Fitting an antibody to the heme-binding domain of neuferricin

This site on the cytochrome b5 heme-binding domain of human neuferricin mixes aromatic rings with charged side chains and exposed loop backbone. A binder must cover the oily surface while replacing the hydrogen bonds that polar groups give up when water leaves.

Target sequence: FRLFIPEELSRYRGGPGDPGLYLALLGRVYDVSSGRRHYEPGSHYSGFAGRDASRAFVTGDCSEAGLVDDVSDLSAAEMLTLHNWLSFYEKNYVCVGRVT

Starting antibody Fv: VH: QVQLQQSGPRLVRPSQTLSLTCAISGDSVTSDNVAWSWIRQSPSRGLEWLGRTYYNSRWINYYAVSVKSRITVNPDTSRNQFTLQLNSVTPEDTALYYCARERHDGPFAFYLDYWGQGTLVTVSS VL: QSALTQPASVSGSPGQSITISCTGTSSEKVNFNAVSWYQQHPDKAPKVLLYDLNERPSGVSSRFSGSKSGNTASLTISGLQAEDQADYHCSSITSLMLMVFGGGTKLTVL

Predicted starting complex, target first:
């Protein structure tokens, strides 16, 4: 179980020479290697790899501007949806740390 | 070879509760990464997703805003089935009702890969 | 009124390519990276053609492809065949994980 600064997490994008394939959701870091077809370079959701893109799980904005962790303007219902996504990732992937 | 078999009445009177059952074979109602959904179809509104239930450490339900106050989707693990209850029906609830398995594949990949045969429910006095 | 708008009908001749659009309304936040497409022949349940914008289930022809631009997703059917005559429905999820459908498009093969 590790603590990641954002710069360190950004190295885990699943490309050649990368140390792994991780993403963060609500500050928790998950090893998503078993879902590689979704997150590896060139795949549909590769922009989620190596970062906390919590906001995009709700907004669907997968541009660089939208792949961010700022959830301060989300409604209570939208935050509940994020927690349900967190439960999905907790069930399907190994939590390896947190973002600091 | 997942199969969904629907049952329930074809005629319901206004103000009553519409109840439909969907029996699952080839899968479990508690299976990982799937949800169990009800959809209806009418000429005036087309396809209309009504809601889902799924198991993720507990039963989690989502319901369409248009029916949220009147709908319940219940799993039945002992019979490997799930039910739709829609309270206080009106003639506007007349539709062809489907159950379906909803896949949750990736962050946004929500799709209905197996559908029941459909049940035409008429709400009329 | 649907959160997703589709043309009521499109038509094409055998061998042509056609495109069916699915456009979001401003009244709901719909995720256009997650659009799915369903084919429905008369008196049958819908069948999923594409999910996650352009992922194709086993057994679905490569003639069906999906794309998006902004708030519009598109289904393209290349090499149009008579059996493609059907209704086509798009769907996605809202920011509250509620599934929504477009109004449907009737494809006529002339």
């Amino acid at each position: 179980f590790r603590l990641f600064i954002p710069e360190e997490l950004s190295r885990y994008r699943g490309g050649p020479g990368d140390p792994g394939l991780y993403l963060a959701l609500l500050g928790r870091v998950y090893d998503v290697s078993s879902g590689r077809r979704h997150y590896e370079p060139g795949s549909h959701y590769s922009g989620f790899a190596g970062r906390d893109a919590s906001r995009a799980f709700v907004t669907g904005d997968c541009s660089e501007a939208g792949l961010v962790d700022d959830v301060s303007d989300l409604s209570a219902a939208e935050m509940l949806t994020l927690h349900n996504w967190l439960s999905f990732y907790e069930k399907n992937y190994v939590c390896v740390g947190r973002v600091t | 070879q997942v199969q969904l078999q629907q049952s329930g009445p074809r005629l319901v009177r206004p103000s009553q509760t519409l109840s439909l059952t969907c029996a699952i074979s080839g899968d479990s109602v508690t299976s990982d990464n799937v949800a169990w959904s009800w959809i209806r179809q009418s000429p005036s509104r087309g396809l209309e997703w009504l809601g889902r239930t799924y198991y993720n450490s507990r039963w989690i339900n989502y319901y369409a805003v248009s029916v949220k106050s009147r709908i319940t989707v219940n799993p039945d693990t002992s019979r490997n089935q799930f039910t739709l209850q829609l309270n206080s029906v009106t003639p506007e609830d007349t539709a062809l009702y489907y159950c379906a398995r909803e896949r949750h594949d990736g962050p946004f990949a929500f799709y209905l890969d197996y559908w029941g045969q459909g049940t035409l429910v008429t709400v009329s006095s | 009124q649907s959160a997703l708008t589709q043309p009521a009908s499109v038509s094409g001749s055998p061998g042509q390519s056609i495109t069916i659009s699915c456009t979001g309304t401003s009244s709901e936040k719909v995720n256009f990276n997650a659009v799915s497409w369903y084919q429905q022949h008369p008196d049958k349940a819908p069948k999923v053609l594409l999910y996650d914008l352009n992922e194709r289930p086993s057994g679905v022809s490569s003639r069906f492809s999906g794309s998006k631009s902004g708030n519009t997703a598109s289904l393209t059917i290349s090499g149009l065949q008579a059996e493609d005559q059907a209704d086509y429905h798009c769907s996605s999820i809202t920011s509250l994980m509620l599934m929504v459908f477009g109004g449907g498009t009737k494809l006529t093969v002339l």

All structures and outcomes here are computed predictions, untested by experiment. Numbering is sequential along each chain. Antibody residues are marked VH or VL, and unmarked residues belong to the target. Each round edits the working design, the best so far.

Round 1. VL Asn31 rests against Gly60. Does VL N31F undermine what the starting design does well?

Prediction: No, it keeps pace, but is not retained. The ring also rests on Gly60, apparently adding little.

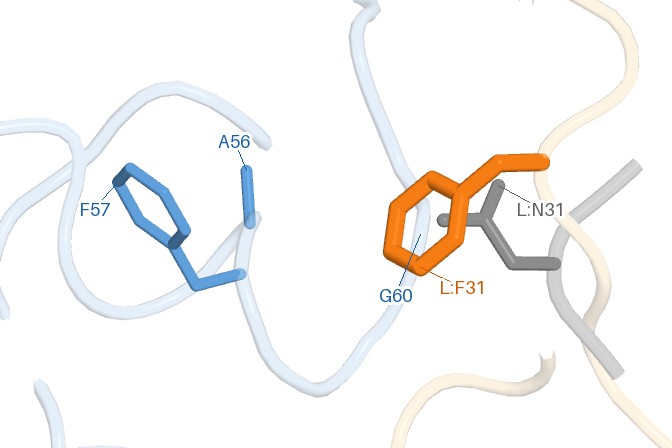
VL N31F near Ala56, Phe57 and Gly60, with the old side chain gray, the new one orange and target residues blue. Only one of the repeated predictions is pictured each time, with dashes for its possible hydrogen bonds; the description keeps to bonds found in a majority of the models.

Round 2. VH Asn56 touches Ser87, VL Leu53 touches His44, and VL Asn54 has no lasting partner. Does VH N56Q + VL L53V + VL N54D make a better or worse binder?

Prediction: A slightly better one, which becomes the working design. VH Gln56 reaches both Ser87 and Phe88. VL Val53 leaves His44, while VL Asp54 hydrogen-bonds to it. Longer reach and a polar partner for histidine may both help, though their effects cannot be separated.

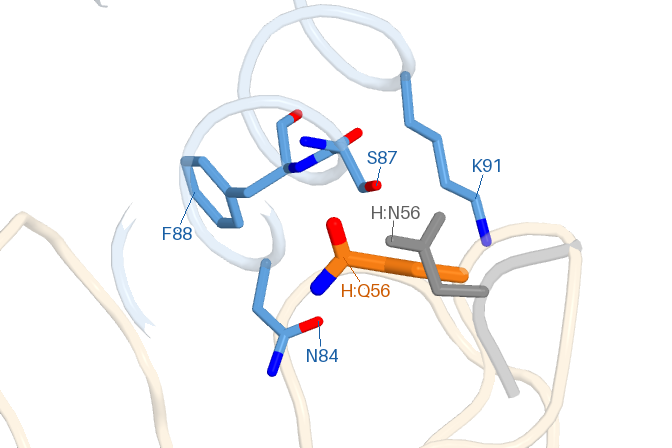
VH N56Q beside Asn84, Ser87, Phe88 and Lys91.

Round 3. VH Asp105 makes a backbone hydrogen bond with His38, VL Leu96 covers Ala77 and Glu78, and VL Met97 lies against Thr81 and Trp85. What happens to binding with VH D105A + VL L96S + VL M97L?

Prediction: It likely falls sharply, and the antibody shifts position. VH Ala105 meets His38, Tyr39 and Tyr93, VL Ser96 grazes Asn84, and VL Leu97 sits on Trp85 and Phe88. The VL loop may have lost its anchorage along the helix.

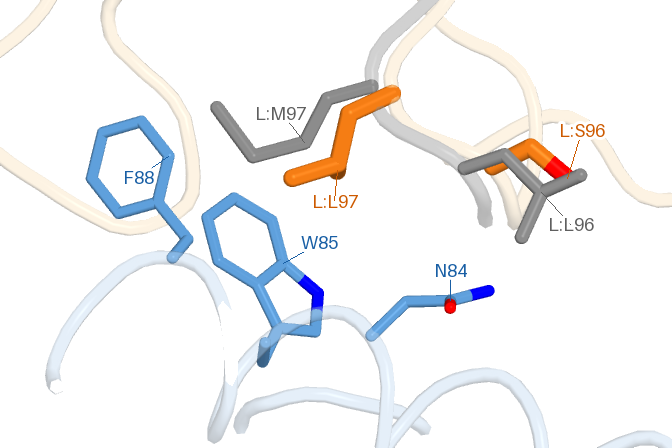
VL L96S + VL M97L near Asn84, Trp85 and Phe88, with the old binder overlaid on the new pose.

Round 4. VL Val30 makes no persistent target contact. Does VL V30G undermine the working design?

Prediction: Yes, modelled binding weakens. VL Gly30 gains a backbone hydrogen bond with Asp61, but VH Phe108 loses one with Tyr45. Glycine's flexibility may loosen a loop that valine supports.

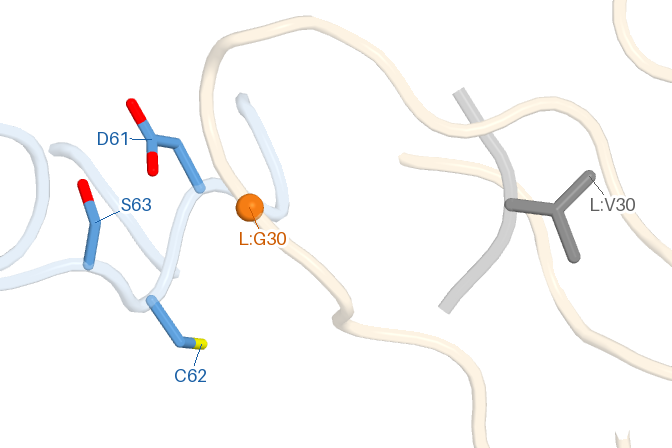
VL V30G near Asp61, Cys62 and Ser63, with the old binder overlaid on the new pose.

Round 5. VH Asn33 leans on Phe88. Is the binder better or worse with VH N33Q?

Prediction: Neither; it stays comparable, and asparagine remains. The longer amide touches and hydrogen-bonds to Asn92, while gains and losses elsewhere seem to cancel.

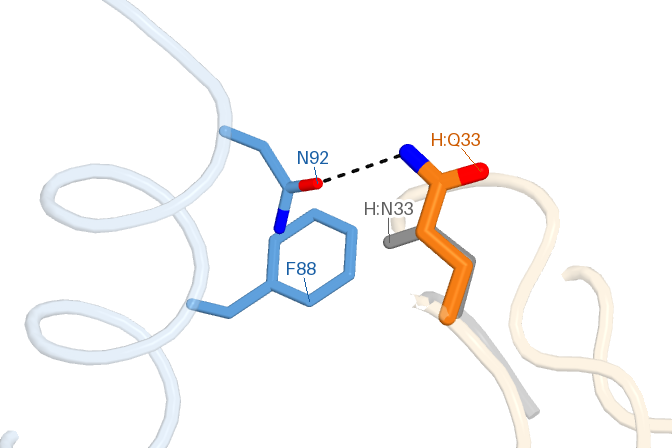
VH N33Q beside Phe88 and Asn92.

Round 6. VH Ala109 has a backbone hydrogen bond with Tyr45, VL Asn33 bonds to the Gly60 backbone, and VL Met99 has no regular target contact. How does binding respond to VH A109V + VL N33M + VL M99Q?

Prediction: It likely goes down. VH Val109 presses on Tyr45, VL Met33 contacts Tyr45, Phe48, Gly60 and Cys62, and VL Gln99 stays unengaged. Methionine cannot replace the amide's hydrogen bond, a plausible cost, though any of the edits could contribute.

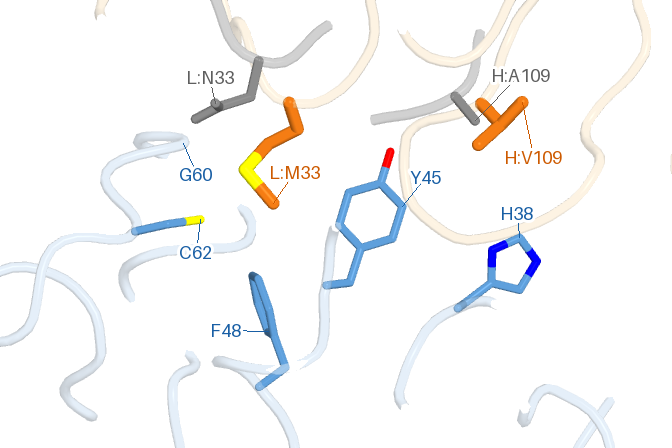
VH A109V + VL N33M among Tyr45, Phe48, Gly60 and Cys62.

Round 7. VH Asn33 touches Phe88, VH Pro107 nestles against Tyr45 and Phe57, and VH Phe110 meets Trp85. Does VH N33F + VH P107Y + VH F110Q undermine this fit?

Prediction: Yes, expected binding declines. VH Phe33 covers Phe88 and Asn92, and VH Tyr107 reaches Tyr45, Phe48, Phe57 and Trp85, but VH Gln110 only brushes Trp85. VH Phe108 loses Phe48 and Phe57, suggesting that the tyrosine competes with its neighbor.

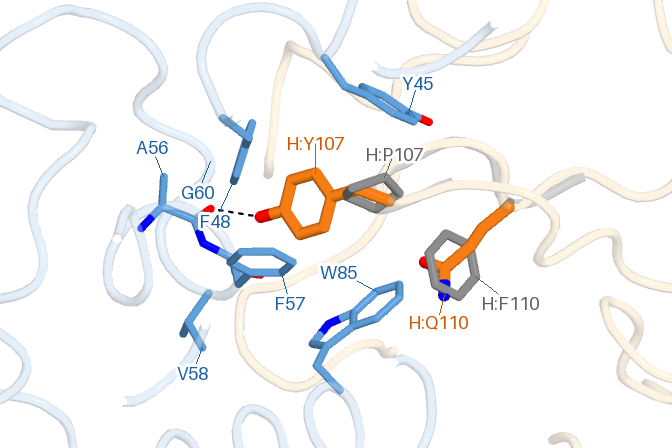
VH P107Y + VH F110Q among Tyr45, Phe48, Phe57 and Trp85.

Round 8. VL Asn31 now just skims Gly60. Does VL N31T give a better or worse binder?

Prediction: Neither, so the working design stands. Threonine, also small and polar, skims Gly60 in the same way.

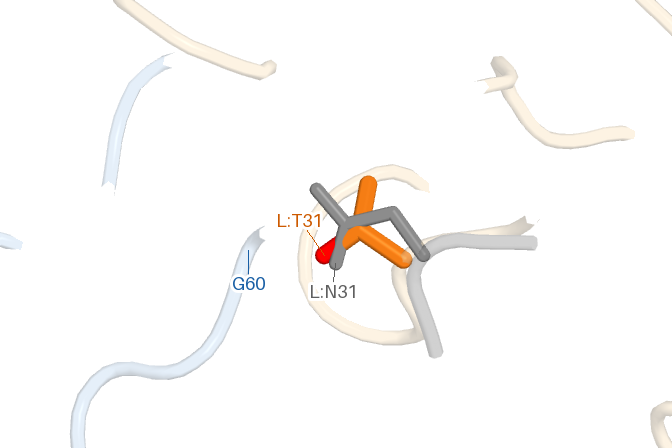
VL N31T beside Gly60.

Round 9. VH Tyr55 grazes Lys91, VH Pro107 touches Tyr45 and Phe57, and VL Met97 touches Thr81 and Trp85. What happens to binding with VH Y55F + VH P107Y + VL M97F?

Prediction: It likely drops steeply, and the pose changes. VH Phe55 disengages, VH Tyr107 lands among Gly35, His38, Tyr39 and Tyr93, and VL Phe97 extends to Phe88. The added rings may be too bulky for the previous arrangement.

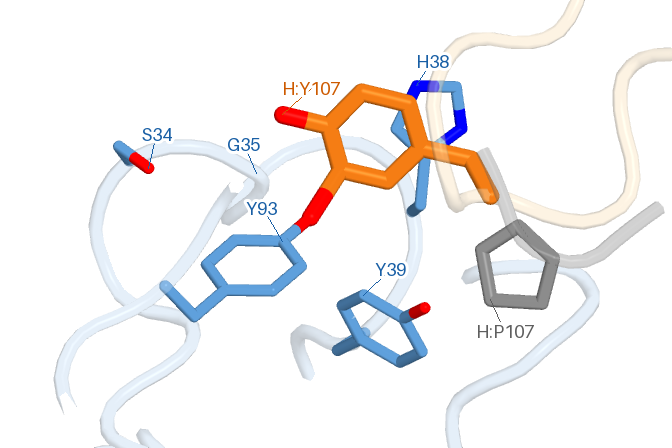
VH P107Y near Gly35, His38, Tyr39 and Tyr93, with the old binder overlaid on the new pose.

Round 10. VL Asn31 still lightly touches Gly60. Does VL N31F undermine the current working design?

Prediction: Yes, computed binding is weaker. The ring spreads over Val58, Thr59 and Gly60, but VH Arg58 and VH Ile60 lose the Asn84 contacts gained in round 2. That may explain why an edit that is neutral in round 1 has a cost here.

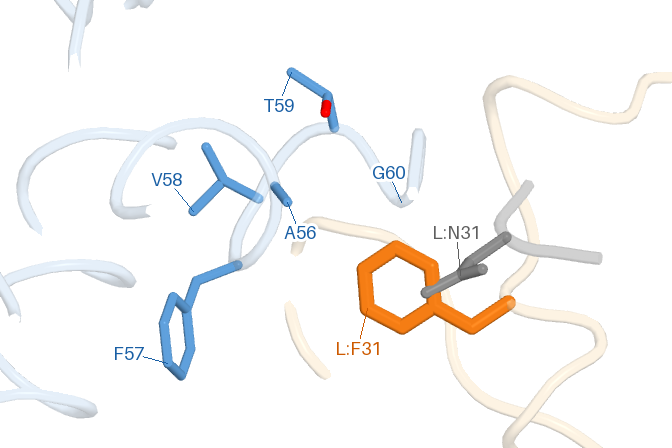
VL N31F beside Val58, Thr59 and Gly60.

Round 11. VL Phe32 has no consistent target partner. Is the binder better or worse with VL F32I?

Prediction: Better, and the edit joins the working design. Isoleucine has no consistent partner either, so the contacts do not explain the gain.

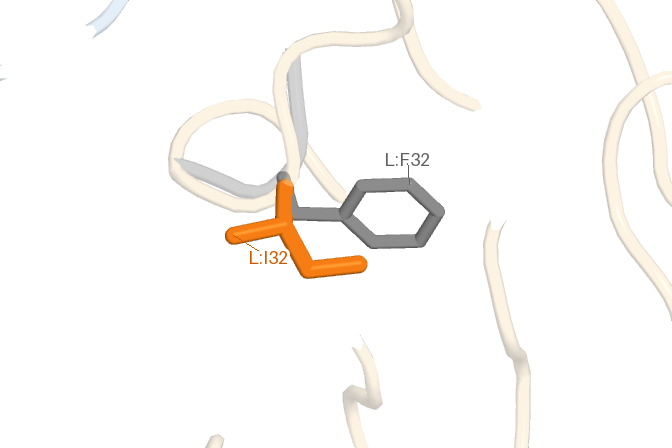
VL F32I, with no target residue near enough to show.

Round 12. VL Val30 still lacks a stable target contact. What happens to binding with VL V30G, now that VL Ile32 is present?

Prediction: It likely falls a long way. Glycine finds no partner, VL Lys29 loses its salt bridge with Glu78, and VL Asn31 slips off Gly60. Losses on both sides again suggest that valine holds the loop in shape.

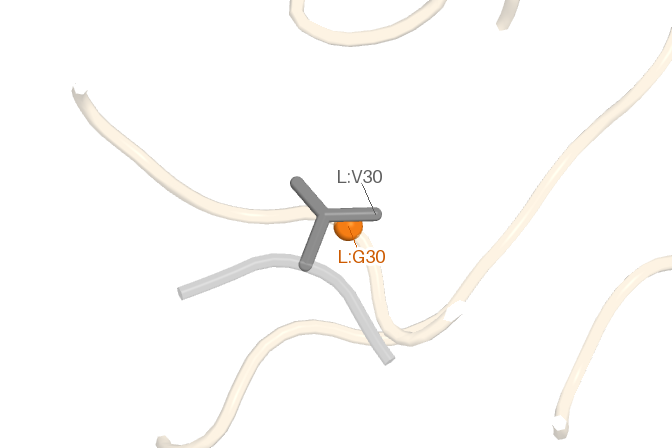
VL V30G, with no target residue close enough to appear.

Round 13. VH His104 only brushes Phe88. Does VH H104I undermine the working design?

Prediction: No, it builds on it and is carried forward. Isoleucine settles against Trp85. Covering that ring with a nonpolar side chain seems to outweigh the lost backbone hydrogen bond between VH Asp105 and His38.

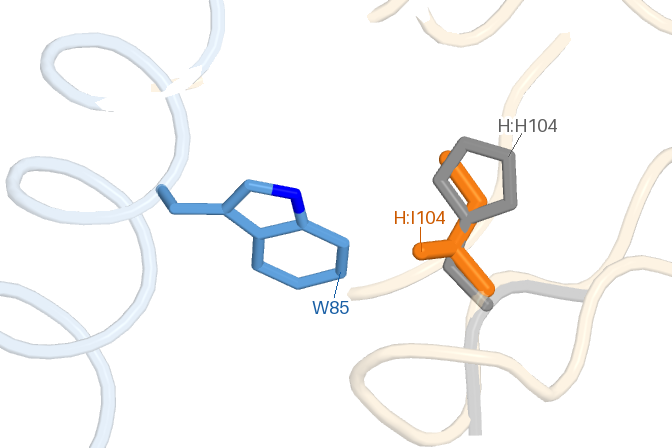
VH H104I beside Trp85.

Round 14. VL Asn33 hydrogen-bonds to the Gly60 backbone. Does VL N33M alone make a better or worse binder?

Prediction: A much worse one. Methionine lies against His44, Tyr45 and Cys62, but the Gly60 bond disappears, as does the backbone bond between VH Phe108 and Tyr45. As in round 6, extra packing appears a poor substitute for a well-placed amide.

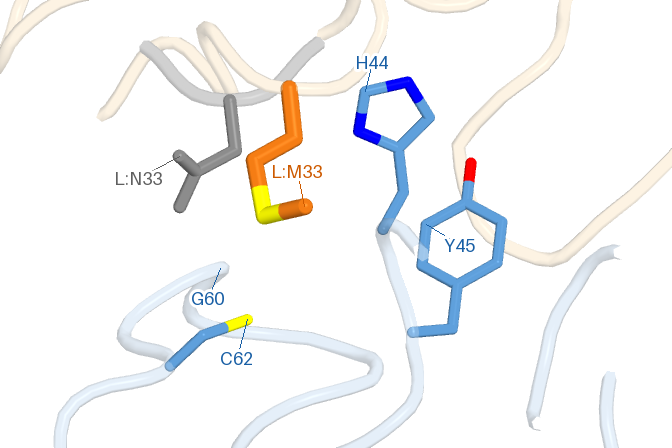
VL N33M among His44, Tyr45, Gly60 and Cys62.

Round 15. VL Asn31 rests on Gly60, VL Leu96 on Ala77 and Glu78, and VL Met97 on Thr81 and Trp85. What happens to binding with VL N31L + VL L96N + VL M97N?

Prediction: It likely goes up, and all three edits are kept. VL Leu31 covers Thr59 and Gly60. VL Asn96 touches Ala77 and makes a backbone hydrogen bond with Thr81, while VL Asn97 touches Thr81 and bonds to Trp85. VH Tyr62 also gains a bond to Thr81. Small amides may suit this helix's polar groups, but no edit can be credited alone.

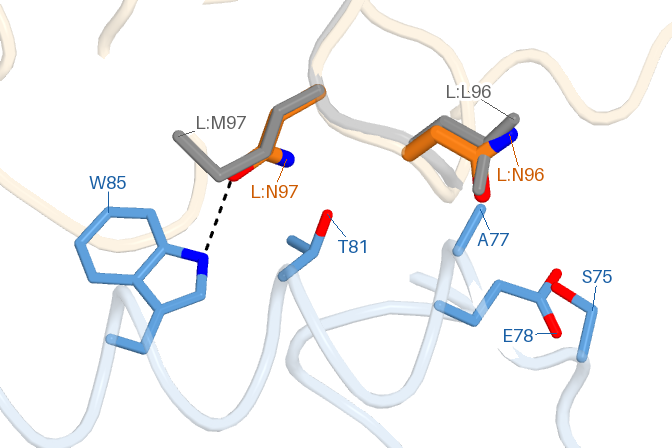
VL L96N + VL M97N along Ala77, Glu78, Thr81 and Trp85.

The best design overall carries VH N56Q + H104I and VL N31L + F32I + L53V + N54D + L96N + M97N, and is predicted to bind far better than the start.

Final sequence: VH: QVQLQQSGPRLVRPSQTLSLTCAISGDSVTSDNVAWSWIRQSPSRGLEWLGRTYYQSRWINYYAVSVKSRITVNPDTSRNQFTLQLNSVTPEDTALYYCARERIDGPFAFYLDYWGQGTLVTVSS VL: QSALTQPASVSGSPGQSITISCTGTSSEKVLINAVSWYQQHPDKAPKVLLYDVDERPSGVSSRFSGSKSGNTASLTISGLQAEDQADYHCSSITSNNLMVFGGGTKLTVL

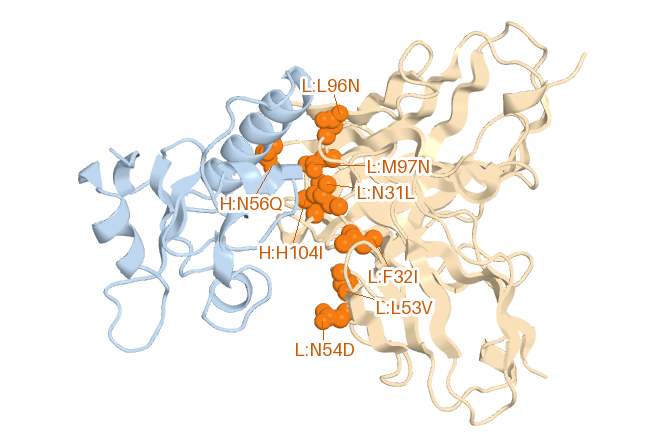
The final complex, with the target pale blue, the antibody pale orange and the changed side chains as orange spheres.

The predictions favor a nonpolar center, with VH Pro107 and VH Phe108 against Tyr45 and Phe48, and VH Ile104 and VH Phe110 against Trp85. Around it they favor polar partners: VL Asn33 for the Gly60 backbone, acidic residues at VL 52, 54 and 55 for His44, and salt bridges from VH Asp32 to Lys91 and VL Lys29 to Glu78. Amides at VH 56, VL 96 and VL 97 and leucine at VL 31 also fit, though their support comes from combined edits. Behind the interface, VL Val30 and VL Ile32 are preferred.

The predictions argue against glycine at VL 30, methionine at VL 33 and, depending on context, phenylalanine at VL 31. More tentatively, they disfavor tyrosine at VH 107 and leucine or phenylalanine at VL 97, all tried only alongside other edits.